# Nanobody variants at the surface of CutA

The target is the divalent-cation tolerance protein CutA from Rhodospirillales.

Target sequence: MTEDSLCFVYITASSKGEANSIGELLVQQKLAACVNIFDEMTSIYRWQGKIEKSSEFVIIAKTHQLLVDDLCEKVKQIHSYECPCIVSIPVEGGNHEFLDWIGQQVIERK

Starting nanobody, numbered sequentially along the chain: QVQLVESGGGLVQAEGSLRLSCLVSGDIGELYVLGWYRQAPGKQREFVARIASNDDIAYADSVRGRFTISKDNSKKTLYLQMGSLQPEDTAVYYCRLVSADDYWGQGTQVTVSS

A model of the two together, with the target as the first chain:
């Protein structure tokens, strides 16, 4: 455990139903210890030469860095986007009891 | 073991309609996503539509408003109602199930004549 790295994975989704499906599947498959799903947000981006504005949903998945590739592949299998936003953010510290709990809830990897 | 069997493909005139079915057998669990994909000759397989176990639905932009995805849990069947068909809809259509594992059917040919 002392050499393990924990991370948050930031995922955007096109609907609350999609965010719920992603979050539930990740926890069921033990690819994340838990997820937080935020209410609707505004996304602003350039698409095909124009500034676009849409509503999206954020999922924060709490997991171990060793599972990020598997998590990403699972999300890509069900995501409506061809290239969804799935990025990891390392956890540099915090309540060690909570961080230990994350490691206990996910698939054990080498 | 999970199996997916598509049916309902065929030859249809432009502006016509078809309904595809996918019979799902085996234990698929409570959390899953069912969907349709298609592959035209010489092209990559592309997303068409999906419906999740929580009934969340998504469509590719190219089919929105013309196709309708649905499922009948009692018959364990996924449907794709295709309307206003055009020659560019010609492809092999595949049923897909994502759960713990990723499953594909063998596909059904849809041909839209001009």
């Amino acid at each position: 455990m002392t050499e393990d790295s924990l991370c948050f994975v930031y995922i955007t989704a096109s609907s609350k139903g999609e965010a719920n499906s992603i979050g539930e599947l990740l926890v069921q498959q033990k690819l994340a210890a838990c997820v937080n799903i935020f209410d609707e947000m505004t996304s602003i981006y350039r698409w095909q030469g124009k500034i676009e504005k849409s509503s999206e949903f954020v999922i924060i998945a709490k997991t171990h860095q060793l599972l990020v590739d598997d998590l990403c592949e699972k999300v890509k299998q069900i995501h409506s986007y061809e290239c969804p936003c799935i990025v990891s953010i390392p956890v540099e510290g915090g309540n060690h009891e909570f961080l230990d709990w994350i490691g206990q809830q996910v698939i054990e990897r080498k | 073991q999970v199996q997916l069997v598509e049916s309902g493909g065929g030859l249809v005139q432009a502006e016509g309609s078809l309904r595809l079915s996918c019979l799902v057998s085996g234990d698929i669990g409570e959390l899953y996503v069912l969907g349709w994909y298609r592959q035209a000759p010489g092209k990559q397989r592309e997303f068409v539509a999906r419906i999740a176990s929580n009934d969340d639905i998504a469509y590719a932009d190219s089919v929105r408003g013309r196709f309708t995805i649905s499922k009948d849990n009692s018959k364990k069947t996924l449907y794709l109602q295709m309307g206003s068909l055009q020659p560019e809809d010609t492809a092999v259509y595949y049923c897909r199930l994502v759960s713990a594992d990723d499953y594909w059917g063998q596909g059904t040919q849809v041909t839209v004549s001009s």

All structures and effects described here come from computational prediction, and no binding was measured.

## Contacts across the binding loops

The first variant, A100E, alters a CDR3 alanine of the binder whose backbone hydrogen-bonds to the target's Lys74. It scores about level with the starting design, which remains the reference. The glutamate only brushes the target's Gln29 and Lys74, so its charge apparently finds no firm partner, while the binder's Ser99 gains a backbone hydrogen bond to that glutamine.

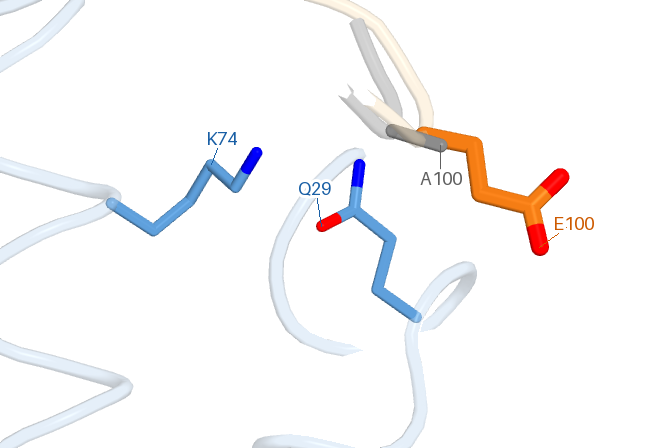
A100E beside the target's Gln29 and Lys74, with the old side chain in gray, the new one in orange and target residues in blue. Only one of the repeated predictions is pictured each time, with dashes for its possible hydrogen bonds; some don't hold up in repeat predictions, and the text doesn't count them.

L31F replaces a CDR1 leucine that rests against Glu24 and Gln28 on a target helix. This variant scores far above the reference and takes its place. Phe31 keeps both contacts and adds a backbone hydrogen bond to the target's Gln28. The flat ring probably covers the aliphatic parts of these polar side chains better, settling the loop where its backbone can bond.

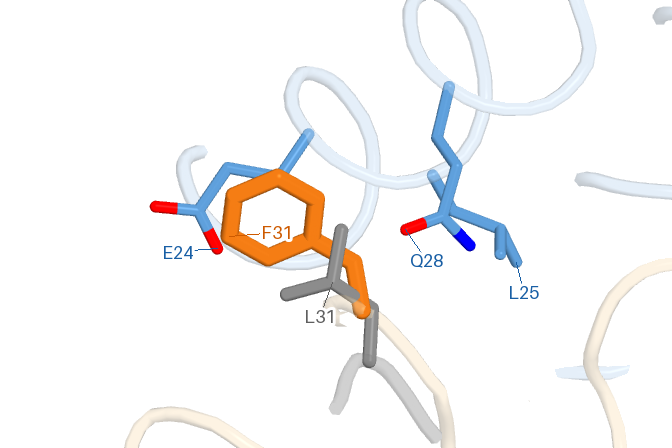
L31F with the target's Glu24, Leu25 and Gln28.

In CDR2, A58N changes an alanine with no consistent target contact. The mutation is predicted to be helpful and joins Phe31 in the reference. Asn58 merely grazes the target's Glu18 and Ser80, and the binder's Asn54 loses a hydrogen bond to the target's Ser21, so the contacts do not explain the gain.

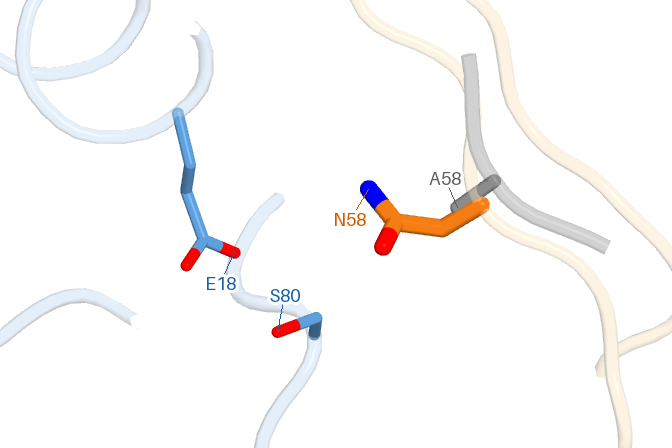
A58N near the target's Glu18 and Ser80.

## CDR2 and the surface around Gly17

D56T+D102W replaces two binder aspartates: Asp56 in CDR2, which lies against the target's Gly17, and Asp102 in CDR3, against its Gln77. The pair scores below the reference. Thr56 hydrogen-bonds to the Gly17 backbone and also touches the target's Glu18, while Trp102 spans the target's Glu73 and Gln77. Added contact is evidently not enough, and neither mutation can be blamed separately.

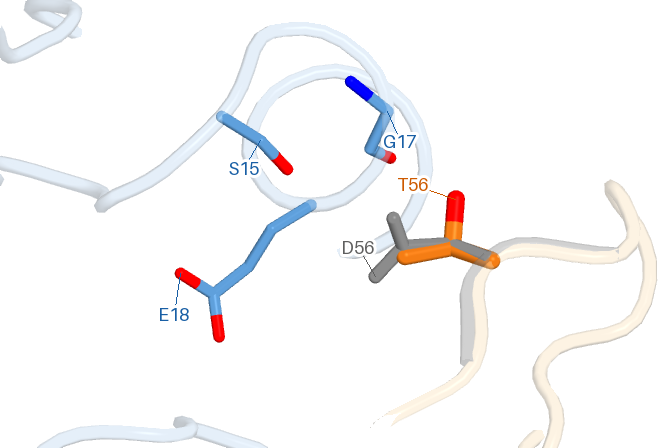
D56T with the target's Ser15, Gly17 and Glu18.

The binder's Arg50, shortened by R50T, leans on the target's Ile78 and hydrogen-bonds to the backbone of its His79. The change is predicted to be very harmful. Thr50 makes no lasting contact, and although new contacts form elsewhere, CDR1 loses its backbone bonds to the target's Gln28. Arginine's reach may help position the whole nanobody.

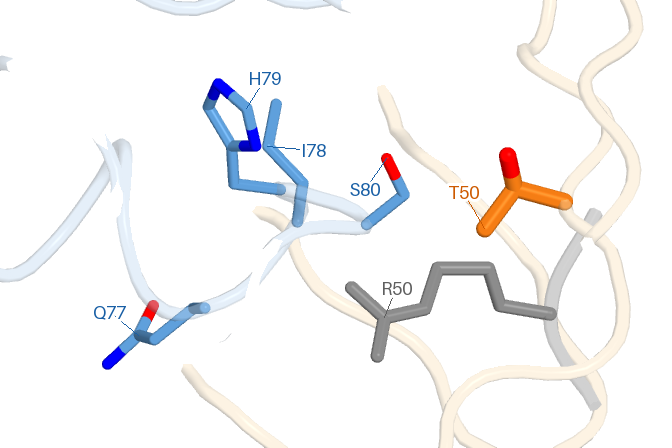
R50T opposite the target's Gln77, Ile78, His79 and Ser80.

N54R removes a CDR2 asparagine that hydrogen-bonds to the backbone of the target's Gly17. The reference scores above this variant. Arg54 reaches the target's Glu24 and forms a salt bridge, but the bond to Gly17 is gone. An exposed ion pair seems a poor exchange for a short, neutral side chain fitted to the helix backbone.

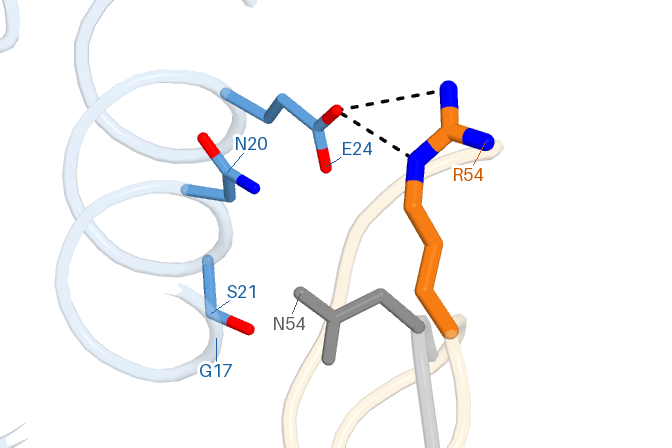
N54R among the target's Gly17, Asn20, Ser21 and Glu24.

## CDR1 and CDR3 around Gln28 and Lys74

E30Q+A100V alters two binder residues that bond through their backbones, Glu30 to the target's Gln28 and Ala100 to its Lys74. The variant falls far below the reference. Both bonds survive, and Val100 adds packing against the target's Gln29. Lost charge at position 30 or branching at position 100 could be responsible, but the contacts offer no explanation.

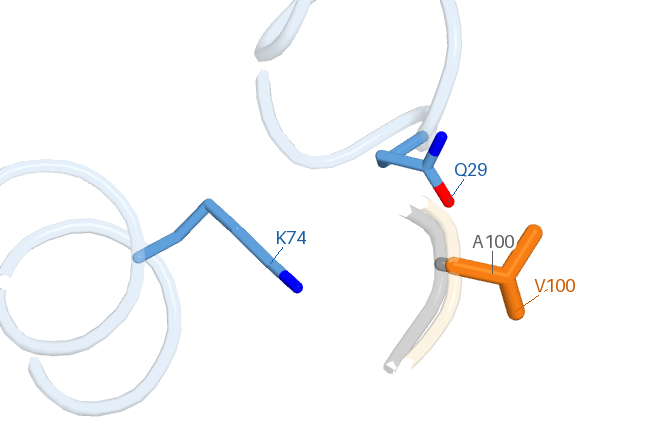
A100V beside the target's Gln29 and Lys74.

F31Y+A100Y places tyrosines at the binder's Phe31, which covers the target's Glu24 and Gln28, and at Ala100, bonded to its Lys74. Together they are predicted to be harmful. Tyr31 preserves the phenylalanine's contacts, whereas Tyr100 lies against the target's Gln28. The binder's positions 99 and 100 both lose their bonds to Lys74, Ser99 bonds to the target's Gln29 instead, and Val98 leaves the target's Gln77. A bulky ring may displace CDR3, although its effect is not isolated.

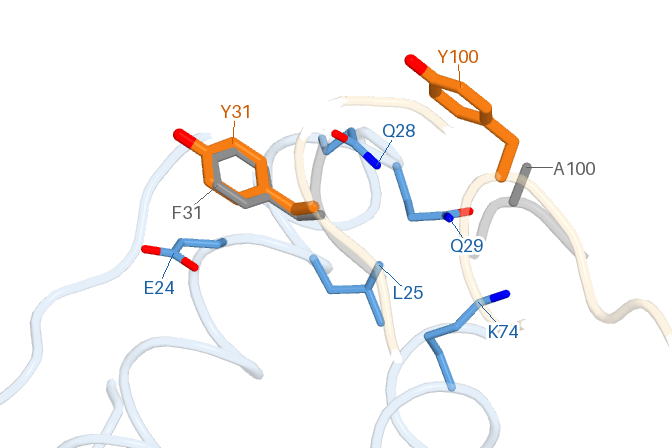
F31Y+A100Y with the target's Glu24, Leu25, Gln28, Gln29 and Lys74.

G29S+N54W changes a CDR1 glycine in light contact with the target's Gln28, along with the asparagine bonded to the target's Gly17. It scores far below the reference, and the pose shifts. Ser29 has no stable contact, while Trp54 spreads over the target's Gly17, Glu18 and Ser21. The binder's Tyr32 moves onto the helix, and Glu30 and Phe31 lose their bonds to Gln28. Either larger side chain could force this rearrangement.

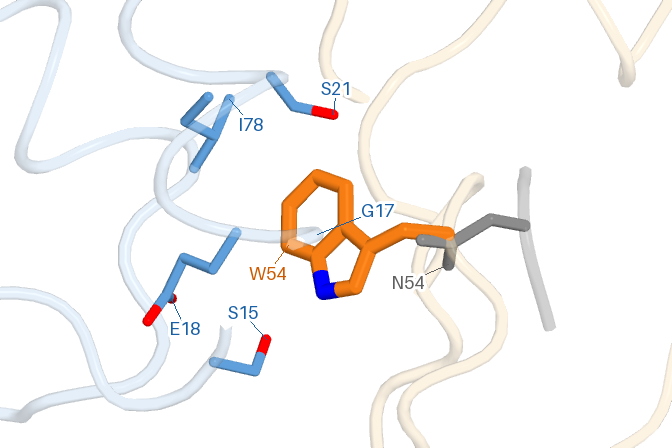
N54W with the target's Ser15, Gly17, Glu18, Ser21 and Ile78, the old binder overlaid on the new pose.

V98P acts on a CDR3 valine nestled against the target's Gln77 and Ile78. The predicted harm is large. Proline retains both contacts, but the binder's Ala100 loses its bond to the target's Lys74, and its Asp102 comes away from Gln77. Proline's ring restricts the backbone and removes an amide hydrogen, which probably distorts the rest of the loop.

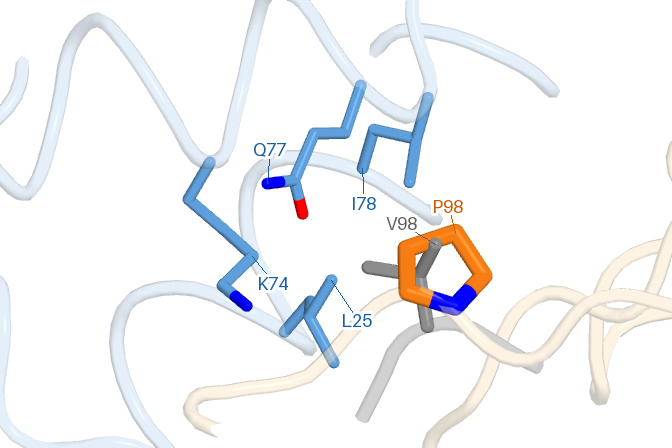
V98P with the target's Leu25, Lys74, Gln77 and Ile78.

G29A adds just a methyl group to the binder glycine that skims the target's Gln28. The variant scores far below the reference. Ala29 makes no regular contact, the binder's Glu30 and Phe31 lose their bonds to Gln28, and its Asn54 moves from the target's Gly17 to Glu24. Glycine permits backbone angles and close approaches that other residues do not, and CDR1 may depend on this freedom.

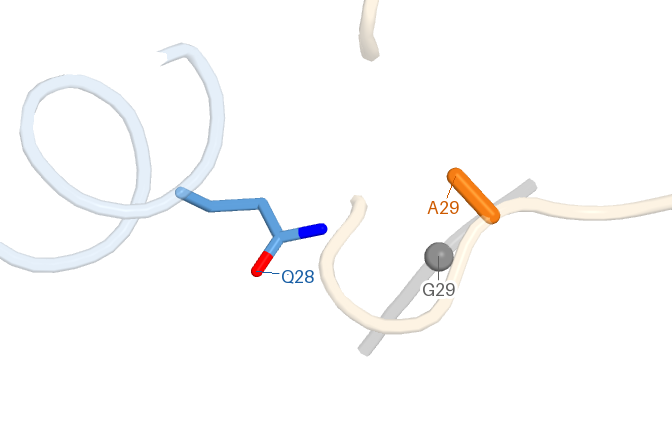
G29A near the target's Gln28.

## Loop contacts along the target helices

N54D turns the binder amide that bonds to the target's Gly17 backbone into a carboxylate. This mutation is predicted to be very harmful, and the complex can no longer be modelled reliably. Aspartate has almost the same shape as asparagine, but cannot donate a side-chain hydrogen bond and brings negative charge near the target's glutamates. Loss of a well-placed donor would also fit the arginine result.

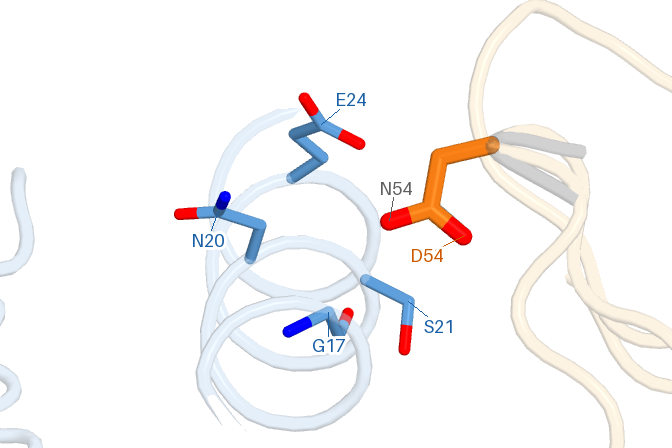
N54D overlaid on the reference pose, with the target's Gly17, Asn20, Ser21 and Glu24.

With G29L, leucine takes the place of the binder glycine at the edge of the target's Gln28. The variant lands far below the reference, with no dependable placement on the target. Together with the alanine result, this suggests that the loop has little tolerance for a side chain here.

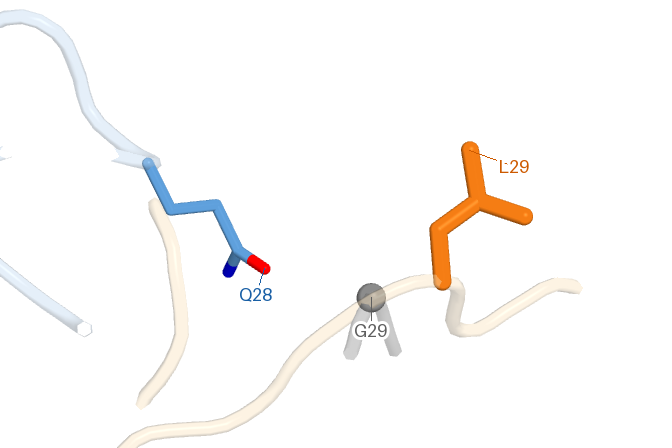
G29L overlaid on the reference pose beside the target's Gln28.

F31Y+S99H combines a change to the binder ring over the target's Glu24 and Gln28 with one to Ser99, whose backbone bonds to the target's Lys74. The prediction is that the pair is very harmful. Both new residues keep the old contacts, but the binder's Glu30 loses its bond to Gln28. Both variants containing Tyr31 thus score lower, although each carries another mutation that could be the cause.

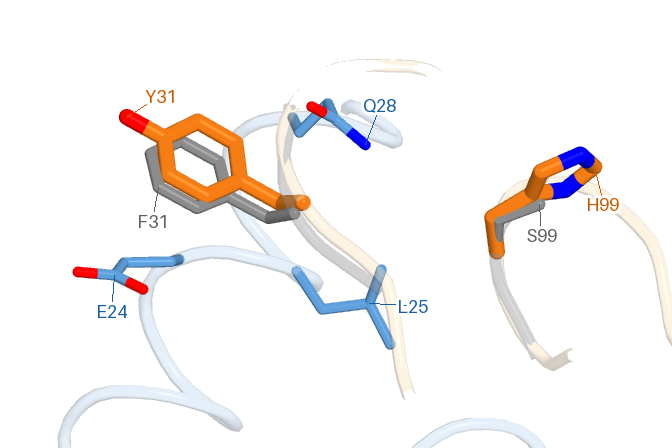
F31Y+S99H with the target's Glu24, Leu25 and Gln28.

D56Y+S99H replaces the binder aspartate resting on the target's Gly17 and, again, the serine bonded to its Lys74. This combination scores below the reference. Tyr56 covers the target's Gly17 and Glu18, and His99 retains the backbone bond. The binder's Asn58 and Ala100 also gain contacts, with the target's Ser80 and Gln29 respectively. These additions do not account for the decline, and the histidine shared with the previous variant is only a suspect.

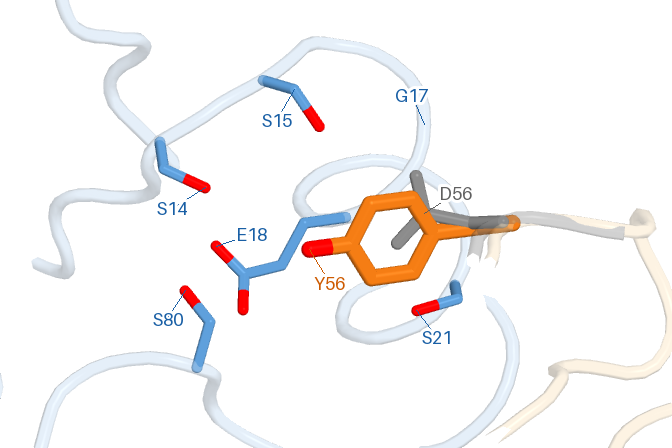
D56Y with the target's Ser14, Ser15, Gly17, Glu18, Ser21 and Ser80.

## The surface from Lys74 to Ser80

A100E+D102V changes two CDR3 residues, the alanine bonded through its backbone to the target's Lys74 and the aspartate against its Gln77. The variant scores above the reference and succeeds it. Glu100 and Val102 make the same contacts as their predecessors, so any explanation is tentative. The pair moves a negative charge along the loop and offers Gln77 a compact nonpolar neighbor. A100E alone was predicted to be harmless, which hints at a role for valine, but that comparison used the starting design.

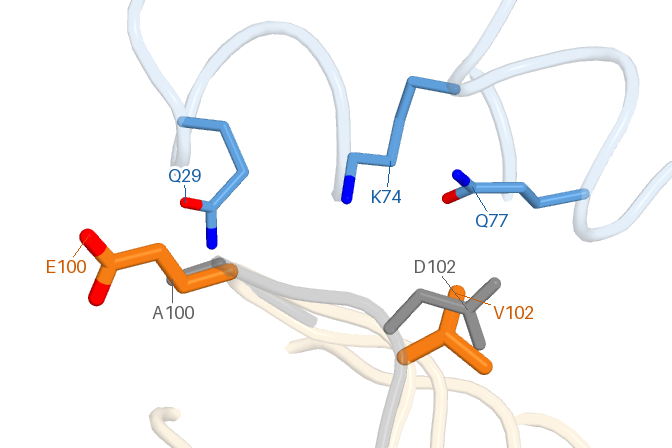
A100E+D102V with the target's Gln29, Lys74 and Gln77.

R50N replaces the CDR2 arginine, which in this reference only lightly contacts the target's Ile78, His79 and Ser80. The variant scores far below the reference and yields no trustworthy pose. As with threonine, a shorter, neutral residue seems unable to stand in for arginine, whose length or charge may matter more than its sparse contacts suggest.

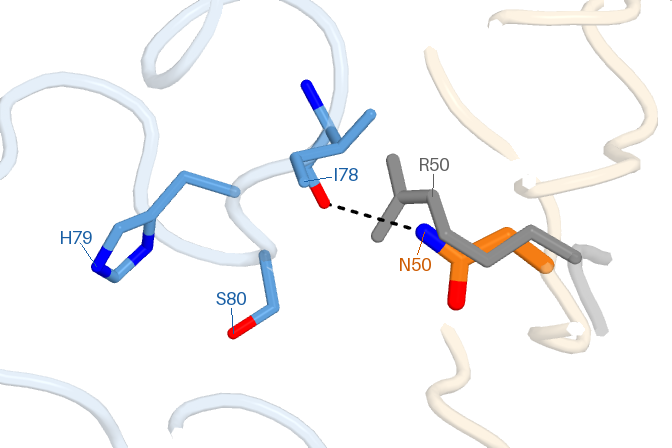
R50N opposite the target's Ile78, His79 and Ser80.

G29K+V33A alters the CDR1 glycine beside the target's Gln28 and a valine that sits against the target's Ile78. The pair is predicted to be very harmful, leaving the binder's position uncertain. Alanine would offer Ile78 less nonpolar surface, but the earlier results at position 29 suggest that lysine alone could explain the loss.

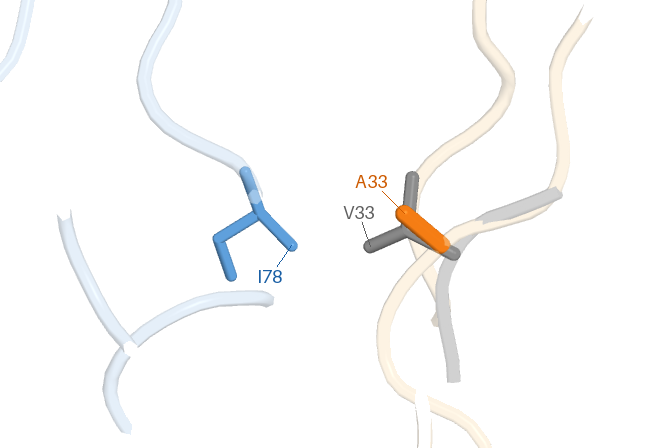
V33A overlaid on the reference pose beside the target's Ile78.

## The interface as a whole

The best design carries L31F+A58N+A100E+D102V. It scores far above the starting nanobody, and its interface is predicted with confidence.

Final sequence: QVQLVESGGGLVQAEGSLRLSCLVSGDIGEFYVLGWYRQAPGKQREFVARIASNDDINYADSVRGRFTISKDNSKKTLYLQMGSLQPEDTAVYYCRLVSEDVYWGQGTQVTVSS

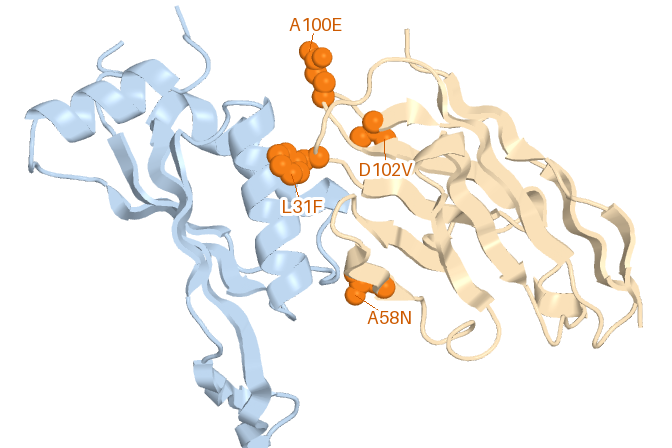
The final complex, with the target in pale blue, the binder in pale orange and side chains that differ from the start as orange spheres.

On the target's Glu24 and Gln28, the predictions favor a phenylalanine at binder position 31, with the backbones of positions 30 and 31 bonded to Gln28 and glycine retained at 29. Near the target's Gly17 they favor a small neutral donor, the binder's Asn54. The binder's Asp56 bonds to the target's Ser15 and Glu18 backbone, and Asn58 is preferred to alanine for reasons that remain unclear. Binder position 50 does best with arginine.

The target's Gln77 and Ile78 are met by compact nonpolar side chains, the binder's Val33, Val98 and Val102, while its Arg96 bonds to the Gln77 backbone. The target's Lys74 is held by the backbones of the binder's Ser99 and Glu100, so the shape of CDR3 appears to matter.

The predictions argue against a side chain at binder position 29, a short neutral residue at 50, a charged one at 54 and proline at 98. Additional aromatic residues at 31, 54, 56, 99, 100 or 102 appear only in lower-scoring pairs, apart from Phe31 itself, and warrant caution. Overall, the modelled interface favors close packing that preserves the loops' backbone hydrogen bonds over simply adding contact.